# A nanobody on the helical face of a response regulator

An aspartate projects from a helix of the target, a response regulator from Agathobacter, and meets three consecutive residues of a nanobody's CDR2 loop. The structures and binding effects described here, however plausible, are computed rather than measured.

Target: MRVLNIEDDTFKHNDICKALSGCGIKDIEWSNNLADGWKQIKNSIDSNNPYDLIITDMYYPDEPGGREEQSGDVLIDRVIKNKITIPVILCSSVNLKYPEIYGCVYYSRERNWEADMQKLVNSLVAG

Starting nanobody: QVQLVESGGGSAQPGGSLRLSCAVSGSTSNIYLMGWFRQAPGKQRELVARILSIGDRTNYADSVKGRFTISRDNGWNTVYLQSNSLKPEDSAVYYCNVRAPSGSPLEEDTYWGQGTQVTVSS

Predicted starting complex, target first:
């Protein structure tokens, strides 16, 4: 399973990698902004080796070195608008409902968000 | 090609309101999102608000939340910015921004208007 994680916080990225390692997933690519993440998605499709899962935060820069913005909304809109069928999980410190995508994980140090992530990911592998 | 024309800028008193409009013409099918950016002298251009095609979801800069409202018409021919409770720090050139698919798969083009000046007296 090839996973792309779009996240500008290194600590949170490492936490996500640890949770996915618990599912036996080690092929995790990382992008810290919208422009690069989108380019990685496009390149994966163009090379006939698409990601199997996209994990995105809500807040990260549109461009490398830019200000944090609500770029997760823009990423999701692009995926849906272009009819890309790769499952998307929103992993956000805000507890959001996002019915247009595969799932949401509420990331909080006071919750077992890892179990929520692992449940969503295991459902993809089992299917 | 997409062409953008802003209007509705001008002068306002603190606490006043302005309604910015951006007329979108040309091949407008499949517009991905529309937005407003602003740039004050000596500062970087910043996002003010944007509206996405999926679910009409909106994003706002923290500095304008609760004061500014972005909206669009049903045909994506016009995007509006209702700017209420204006402050001197809102003074800037406001640019309309549109992103739409290009002719190449999964690529997009970005279009900018010429800008409209908003000036809020101190």
């Amino acid at each position: 399973m090839r996973v792309l994680n779009i996240e500008d916080d290194t600590f949170k990225h490492n936490d996500i990698c640890k949770a996915l390692s618990g599912c036996g997933i080690k092929d995790i690519e990382w992008s810290n902004n919208l422009a690069d993440g989108w380019k990685q998605i496009k390149n994966s499709i163009d090379s006939n080796n698409p990601y199997d899962l996209i994990i995105t935060d809500m807040y990260y820069p549109d461009e490398p070195g830019g200000r944090e913005e609500q770029s997760g909304d823009v990423l999701i809109d692009r995926v849906i608008k272009n009819k890309i069928t790769i499952p998307v999980i929103l992993c956000s410190s805000v507890n959001l409902k996002y019915p247009e995508i595969y799932g949401c994980v509420y990331y909080s140090r006071e919750r077992n968000w890892e179990a929520d992530m692992q449940k969503l990911v295991n459902s993809l592998v089992a299917g | 090609q997409v062409q953008l024309v802003e209007s509705g800028g001008g002068s306002a008193q603190p606490g006043g309101s302005l309604r910015l409009s951006c007329a979108v013409s040309g091949s407008t099918s499949n517009i991905y999102l529309m937005g407003w950016f602003r740039q004050a002298p000596g500062k970087q251009r910043e996002l003010v608000a944007r509206i996405l095609s999926i679910g009409d979801r909106t994003n706002y800069a923290d500095s304008v939340k609760g004061r500014f409202t972005i909206s669009r018409d049903n045909g994506w021919n016009t995007v509006y910015l209702q700017s209420n409770s204006l402050k001197p720090e809102d003074s800037a050139v406001y640019y309309c921004n549109v992103r739409a698919p290009s002719g190449s798969p999964l690529e997009e083009d970005t279009y900018w208007g010429q800008g409209t000046q908003v000036t809020v007296s101190s």

That aspartate is target D77. Numbering runs sequentially along each chain, not by an antibody scheme. Every mutation is in the binder and is made on the template, the best design so far.

## CDR1, CDR3 and the binder's arginines

Trial 1. Y32 in CDR1 rests against target K81, while P101 in CDR3 has no steady contact. What would you expect from Y32F+P101L?

Prediction: Expect much stronger binding. F32 lies against target R78 and K81, and L101 also reaches K81. The hydrocarbon stems of these basic residues plausibly welcome nonpolar neighbours, though neither mutation can be credited alone. Both enter the template.

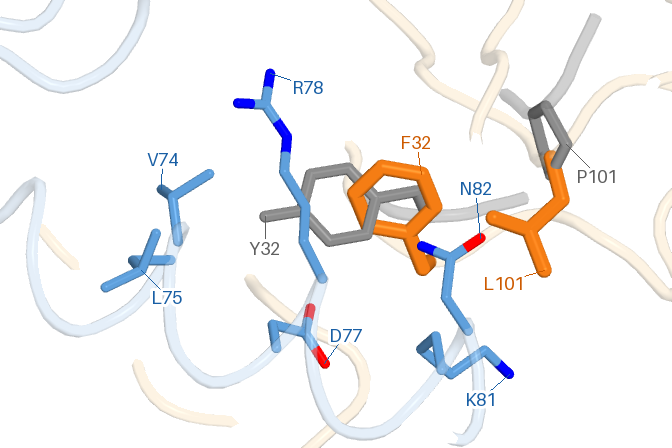
Y32F+P101L near target R78 and K81, with old side chains gray, new ones orange and target residues blue. The close-ups each come from a single predicted structure, whose polar contacts are dashed; some don't hold up in repeat predictions, and the text doesn't count them.

Trial 2. I31 grazes target K81, and R50 forms a salt bridge with target D62 while leaning on V74. Is I31D+R50H a help, a hindrance or neither?

Prediction: A major hindrance. The model finds no reliable pose. Histidine, shorter and mostly neutral, probably cannot keep the salt bridge, but D31 may share the blame.

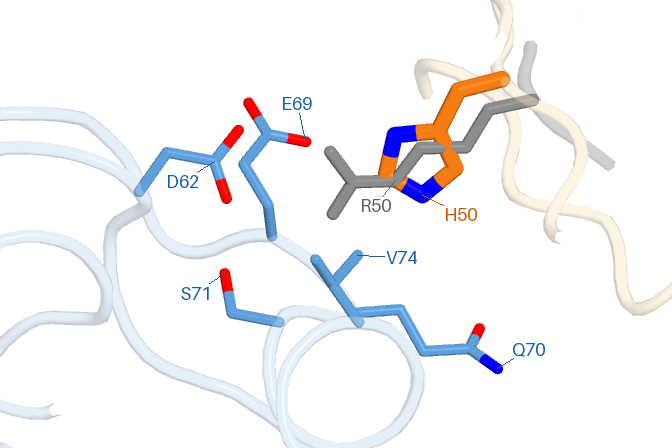
R50H beside target D62 and V74.

Trial 3. R57 packs against and hydrogen-bonds to target Y98 and pairs with target E100, whereas I31 only brushes K81. How is binding affected by I31L+R57A?

Prediction: Very negatively. No convincing complex emerges. Removing arginine's charge and reach seems a likelier cause than the conservative change at 31, although the two are not separated.

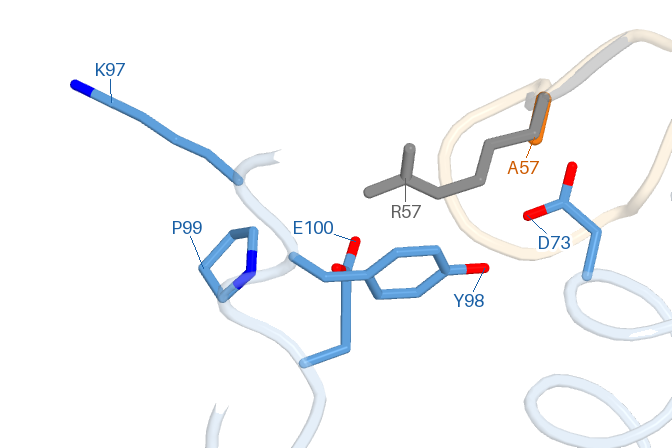
R57A, overlaid on the template's pose, near target Y98 and E100.

Trial 4. R99 in CDR3 sits close to another positive charge, target R78. Does R99E make the nanobody a weaker or a stronger binder?

Prediction: Stronger. E99 forms a salt bridge with R78. Turning repulsion into attraction apparently outweighs the losses elsewhere: binder E108's bridge to R78, R57's hydrogen bond to Y98 and L106's packing against N82. R99E joins the template.

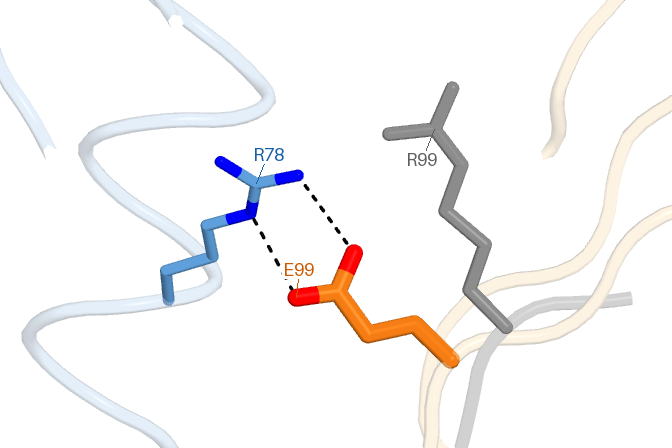
R99E beside target R78.

## The CDR3 tip and CDR2

Trial 5. E107 has no lasting target contact in the template. How does E107D alter recognition?

Prediction: Recognition is essentially unchanged. D107 merely skims target K42 and N82. Shortening a loosely engaged acid probably changes little, and the template keeps E107.

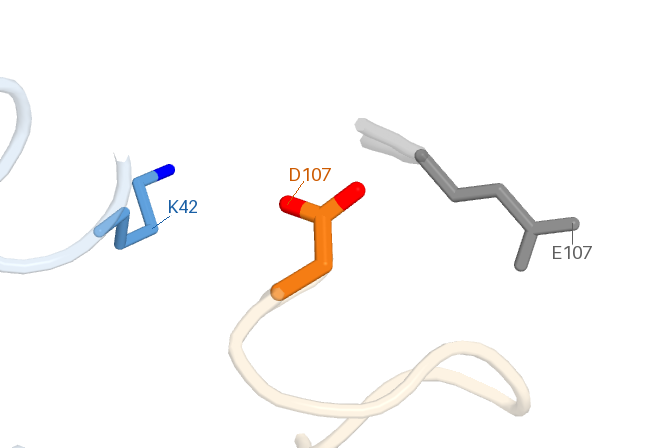
E107D near target K42, with the old binder overlaid on the new pose.

Trial 6. R57 still lies against target Y98 and bridges to E100, while P105 grazes target K42. Is R57Y+P105I an upgrade or a downgrade?

Prediction: A steep downgrade. Y57 keeps the Y98 packing and hydrogen-bonds to E100, and I105 reaches target I84. A neutral hydrogen bond may be a poor substitute for the salt bridge, or losing proline may loosen CDR3.

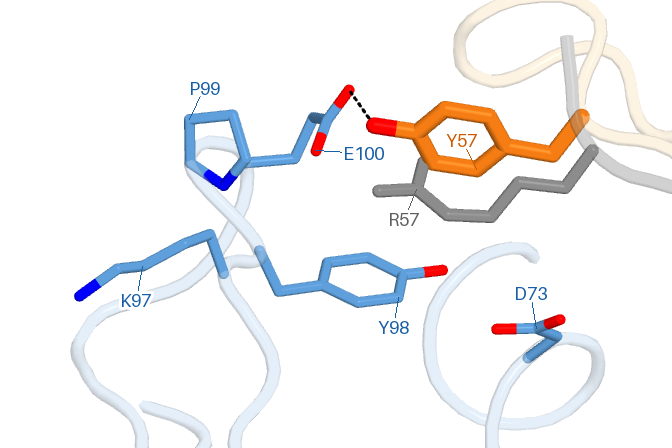
R57Y beside target Y98 and E100.

## The helix around target V74 and D77

Trial 7. L52 nestles against target D73, V74 and D77, and L101 against target K81 and N82. What would you expect from L52I+L101W?

Prediction: Expect much weaker binding. I52 keeps the same neighbours, but W101 finds no steady contact. Binder S53 loses its backbone hydrogen bond to D77, although L106 regains N82. Tryptophan may be too bulky, or isoleucine's branching near the backbone may shift CDR2.

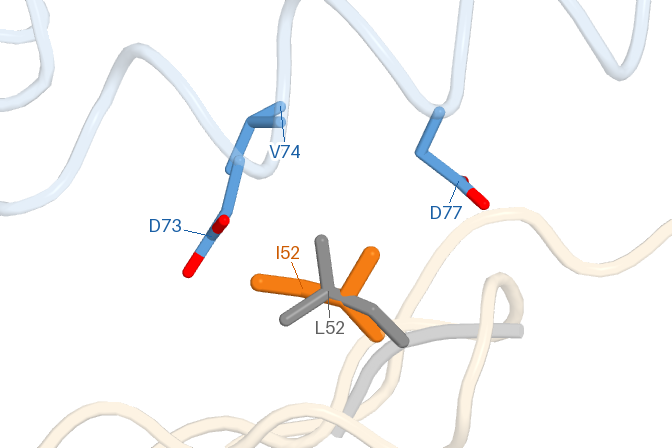
L52I beside target D73, V74 and D77.

Trial 8. Near L52, I54 makes a backbone hydrogen bond to target D77 and packs against D77, I80, K81 and E100. What is your verdict on L52H+I54P?

Prediction: A serious hindrance. The binder cannot be placed with confidence. Proline lacks an amide hydrogen and constrains the backbone, which could break the bond to D77, while histidine brings polarity against V74.

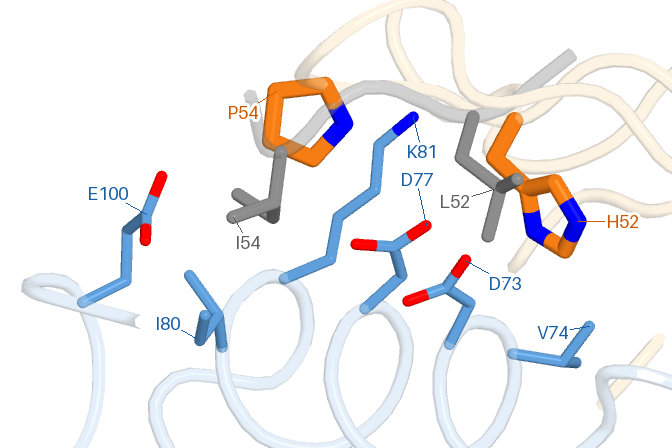
L52H+I54P near target V74, D77 and I80.

Trial 9. F32 covers target D77, R78 and K81, and R50 engages target D62 and V74. How is binding affected by F32M+R50I?

Prediction: It suffers badly. M32 retains R78 and K81, but I50 loses the salt bridge and scarcely reaches V74. Binder L47 loses E69, L52 loses V74 and S53 loses its backbone bond to D77, while L106 regains N82 and E108 regains R78. This suggests that R50 helps seat its neighbours, though M32 may contribute.

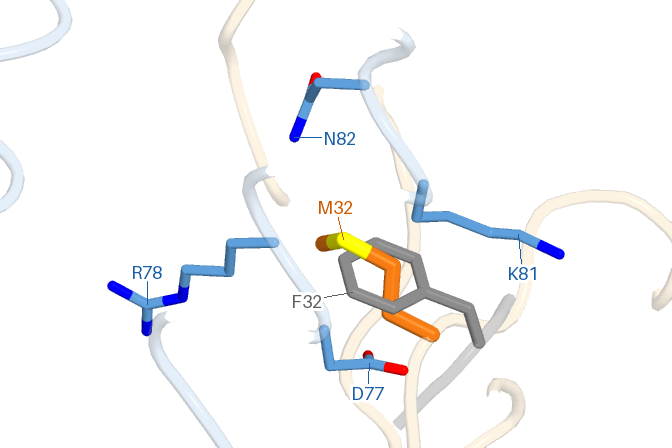
F32M beside target D77, R78 and K81.

Trial 10. L52 and I54 both press on target D77, and I54 also meets target I80, K81 and E100. Does L52F+I54D weaken or strengthen binding?

Prediction: It weakens it greatly. No dependable pose results. D54 would put a negative charge beside two target acids, and phenylalanine may crowd the helix.

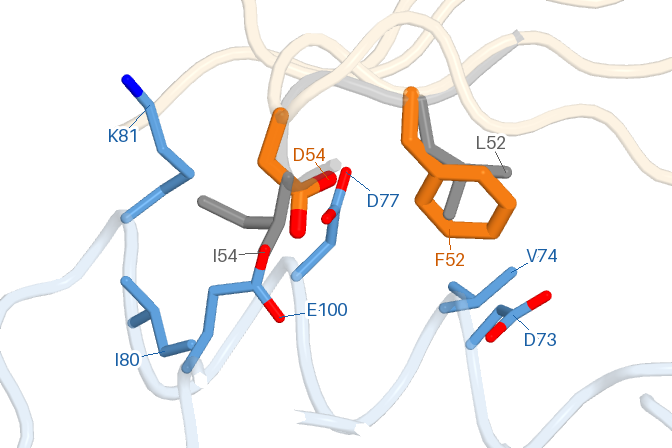
L52F+I54D, overlaid on the template's pose, near target V74, D77 and E100.

Trial 11. L33 in CDR1 rests on target V74. How does L33V alter recognition?

Prediction: Recognition worsens. V33 loses V74 and only brushes target D77. Valine is still nonpolar but seems too short to span the gap.

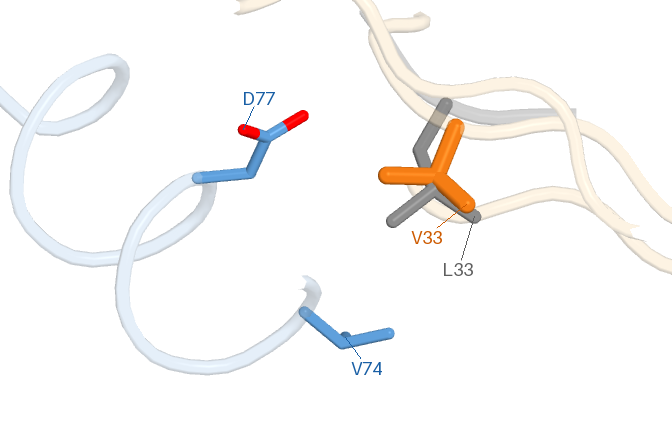
L33V near target V74 and D77.

Trial 12. G55 in CDR2 makes glancing contact with target E100. Should G55H count as an upgrade or a downgrade?

Prediction: A downgrade. H55 touches E100 just as lightly, so the contacts do not explain the result. The loop may need glycine's backbone freedom.

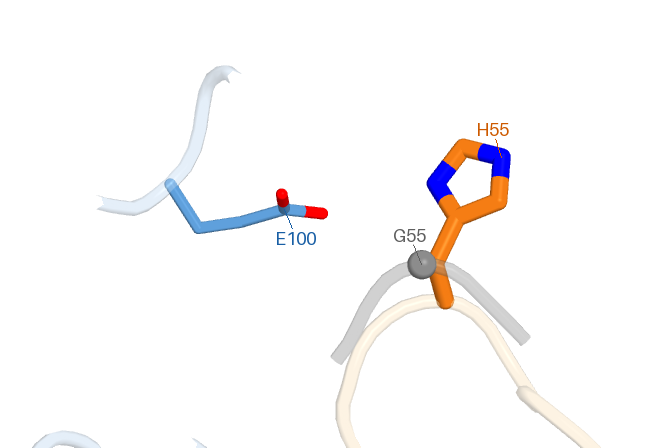
G55H beside target E100.

Trial 13. L52 sits against target D73, V74 and D77. What would you expect from L52G alone?

Prediction: Expect far weaker binding. G52 keeps only a faint touch on D77, and binder L106's renewed contact with N82 does not compensate. Here the loss traces to position 52 itself, probably through missing packing and a floppier loop.

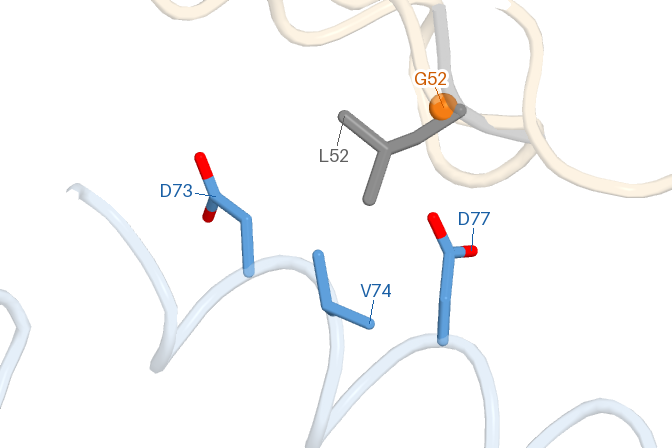
L52G near target D73, V74 and D77.

Trial 14. R50 pairs with target D62 and shares target V74 with L52. Is R50K+L52M a help, a hindrance or neither?

Prediction: A large hindrance. Although charge and nonpolar character are preserved, the model settles on no trustworthy pose. Shape may matter too: lysine lacks arginine's reach and flat guanidinium group, and methionine lacks leucine's branch.

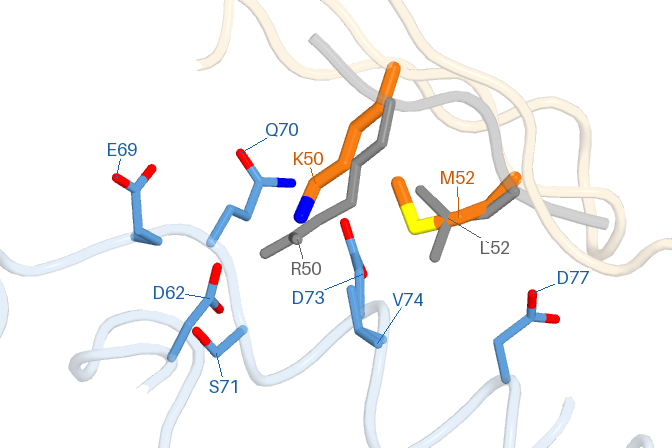
R50K+L52M near target D62, D73, V74 and D77.

Trial 15. S53 makes a backbone hydrogen bond to target D77 and touches K81, next to L52's seat on the helix. How is binding affected by L52Y+S53A?

Prediction: It falls sharply. The binder's placement becomes uncertain. Alanine could in principle keep a backbone bond, so tyrosine's bulk is a reasonable suspect, though unproven.

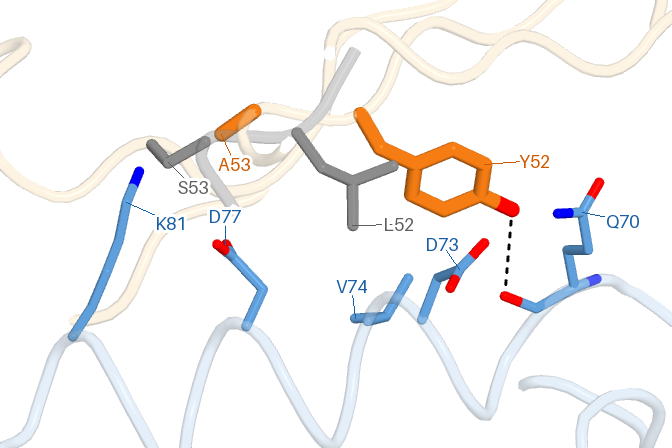
L52Y+S53A near target D73, V74, D77 and K81.

Trial 16. R50 contacts target D62 and V74, and S53 contacts target D77 and K81. Does R50G+S53K give a weaker or a stronger binder?

Prediction: A much weaker one, without a credible pose. Glycine cannot bridge to D62, and lysine would bring bulk and positive charge near K81. Either could be responsible.

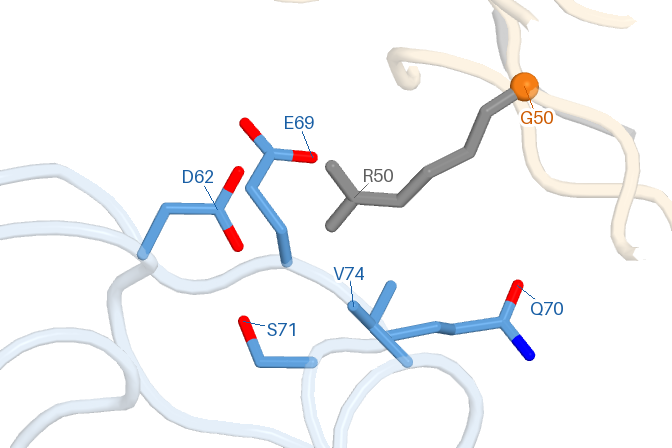
R50G, overlaid on the template's pose, near target D62 and V74.

## From target W38 back to D77

Trial 17. F32 lies against target D77, R78 and K81, and in the current template's model L106 rests on target D46. How does F32Y+L106I alter recognition?

Prediction: Recognition improves. Y32 keeps R78 and K81, while I106 settles among target W38, K42, I45, N82 and I84. Leucine touches this largely nonpolar patch in the starting design, so isoleucine may simply hold it more steadily, though the restored tyrosine could also contribute. Both mutations enter the template.

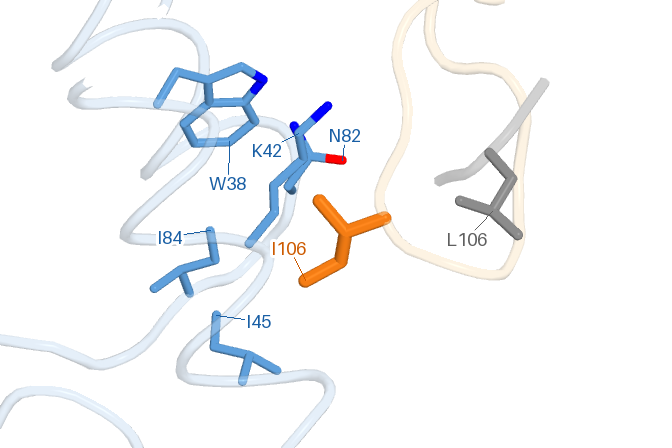
L106I near target W38, I45 and I84, with the old binder overlaid on the new pose.

Trial 18. S53 now hydrogen-bonds to target D77 through both backbone and side chain. Is S53R an upgrade or a downgrade?

Prediction: A severe downgrade. No reliable complex is found. Arginine would complement D77 in charge, but it probably cannot fit where the small serine bonds at close range.

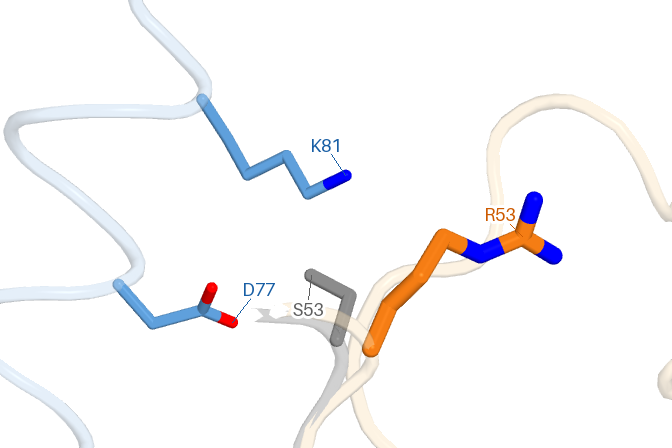
S53R beside target D77 and K81.

## The whole interface

The best design is the template from trial 17. It carries R99E+P101L+L106I, with position 32 back to tyrosine. It is predicted to bind far better than the start, and its modelled interface is confident.

Final nanobody: QVQLVESGGGSAQPGGSLRLSCAVSGSTSNIYLMGWFRQAPGKQRELVARILSIGDRTNYADSVKGRFTISRDNGWNTVYLQSNSLKPEDSAVYYCNVEALSGSPIEEDTYWGQGTQVTVSS

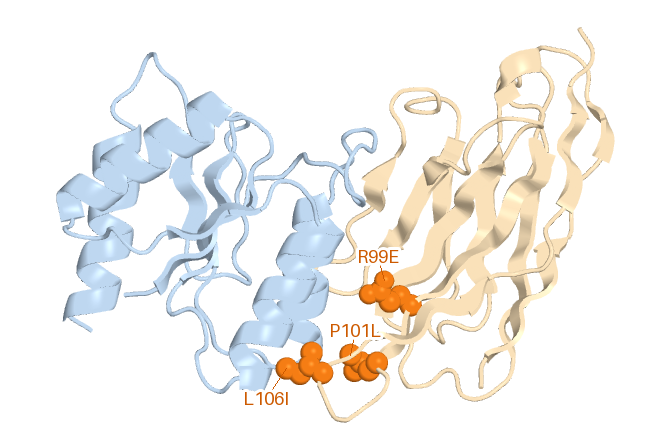
The final complex, with the target pale blue, the binder pale orange and the side chains of R99E+P101L+L106I as orange spheres.

The predictions favor keeping CDR2 as it starts. Binder R50 and R57 supply long, positive side chains for target D62 and E100. L52 fits against target D73, V74 and D77, while a small S53 and a nonpolar I54 hydrogen-bond to D77, the latter through its backbone. Single mutations support keeping L52, S53 and G55, along with CDR1's L33 on target V74. The case for R50, I54 and R57 rests on contacts and paired mutations.

The predicted gains all involve CDR3. They favor an acid at 99 facing target R78 and, with less certain individual credit, leucine at 101 against K81 and isoleucine at 106 in the patch around W38. An aromatic residue at 32 covers target R78 and K81 in every improved design.

The predictions argue against a positive charge facing target R78, replacing the CDR2 arginines, shortening the binder's leucines at 33 and 52, and forcing bulk, charge or proline into positions 52 to 55, where the binder wraps around target D77.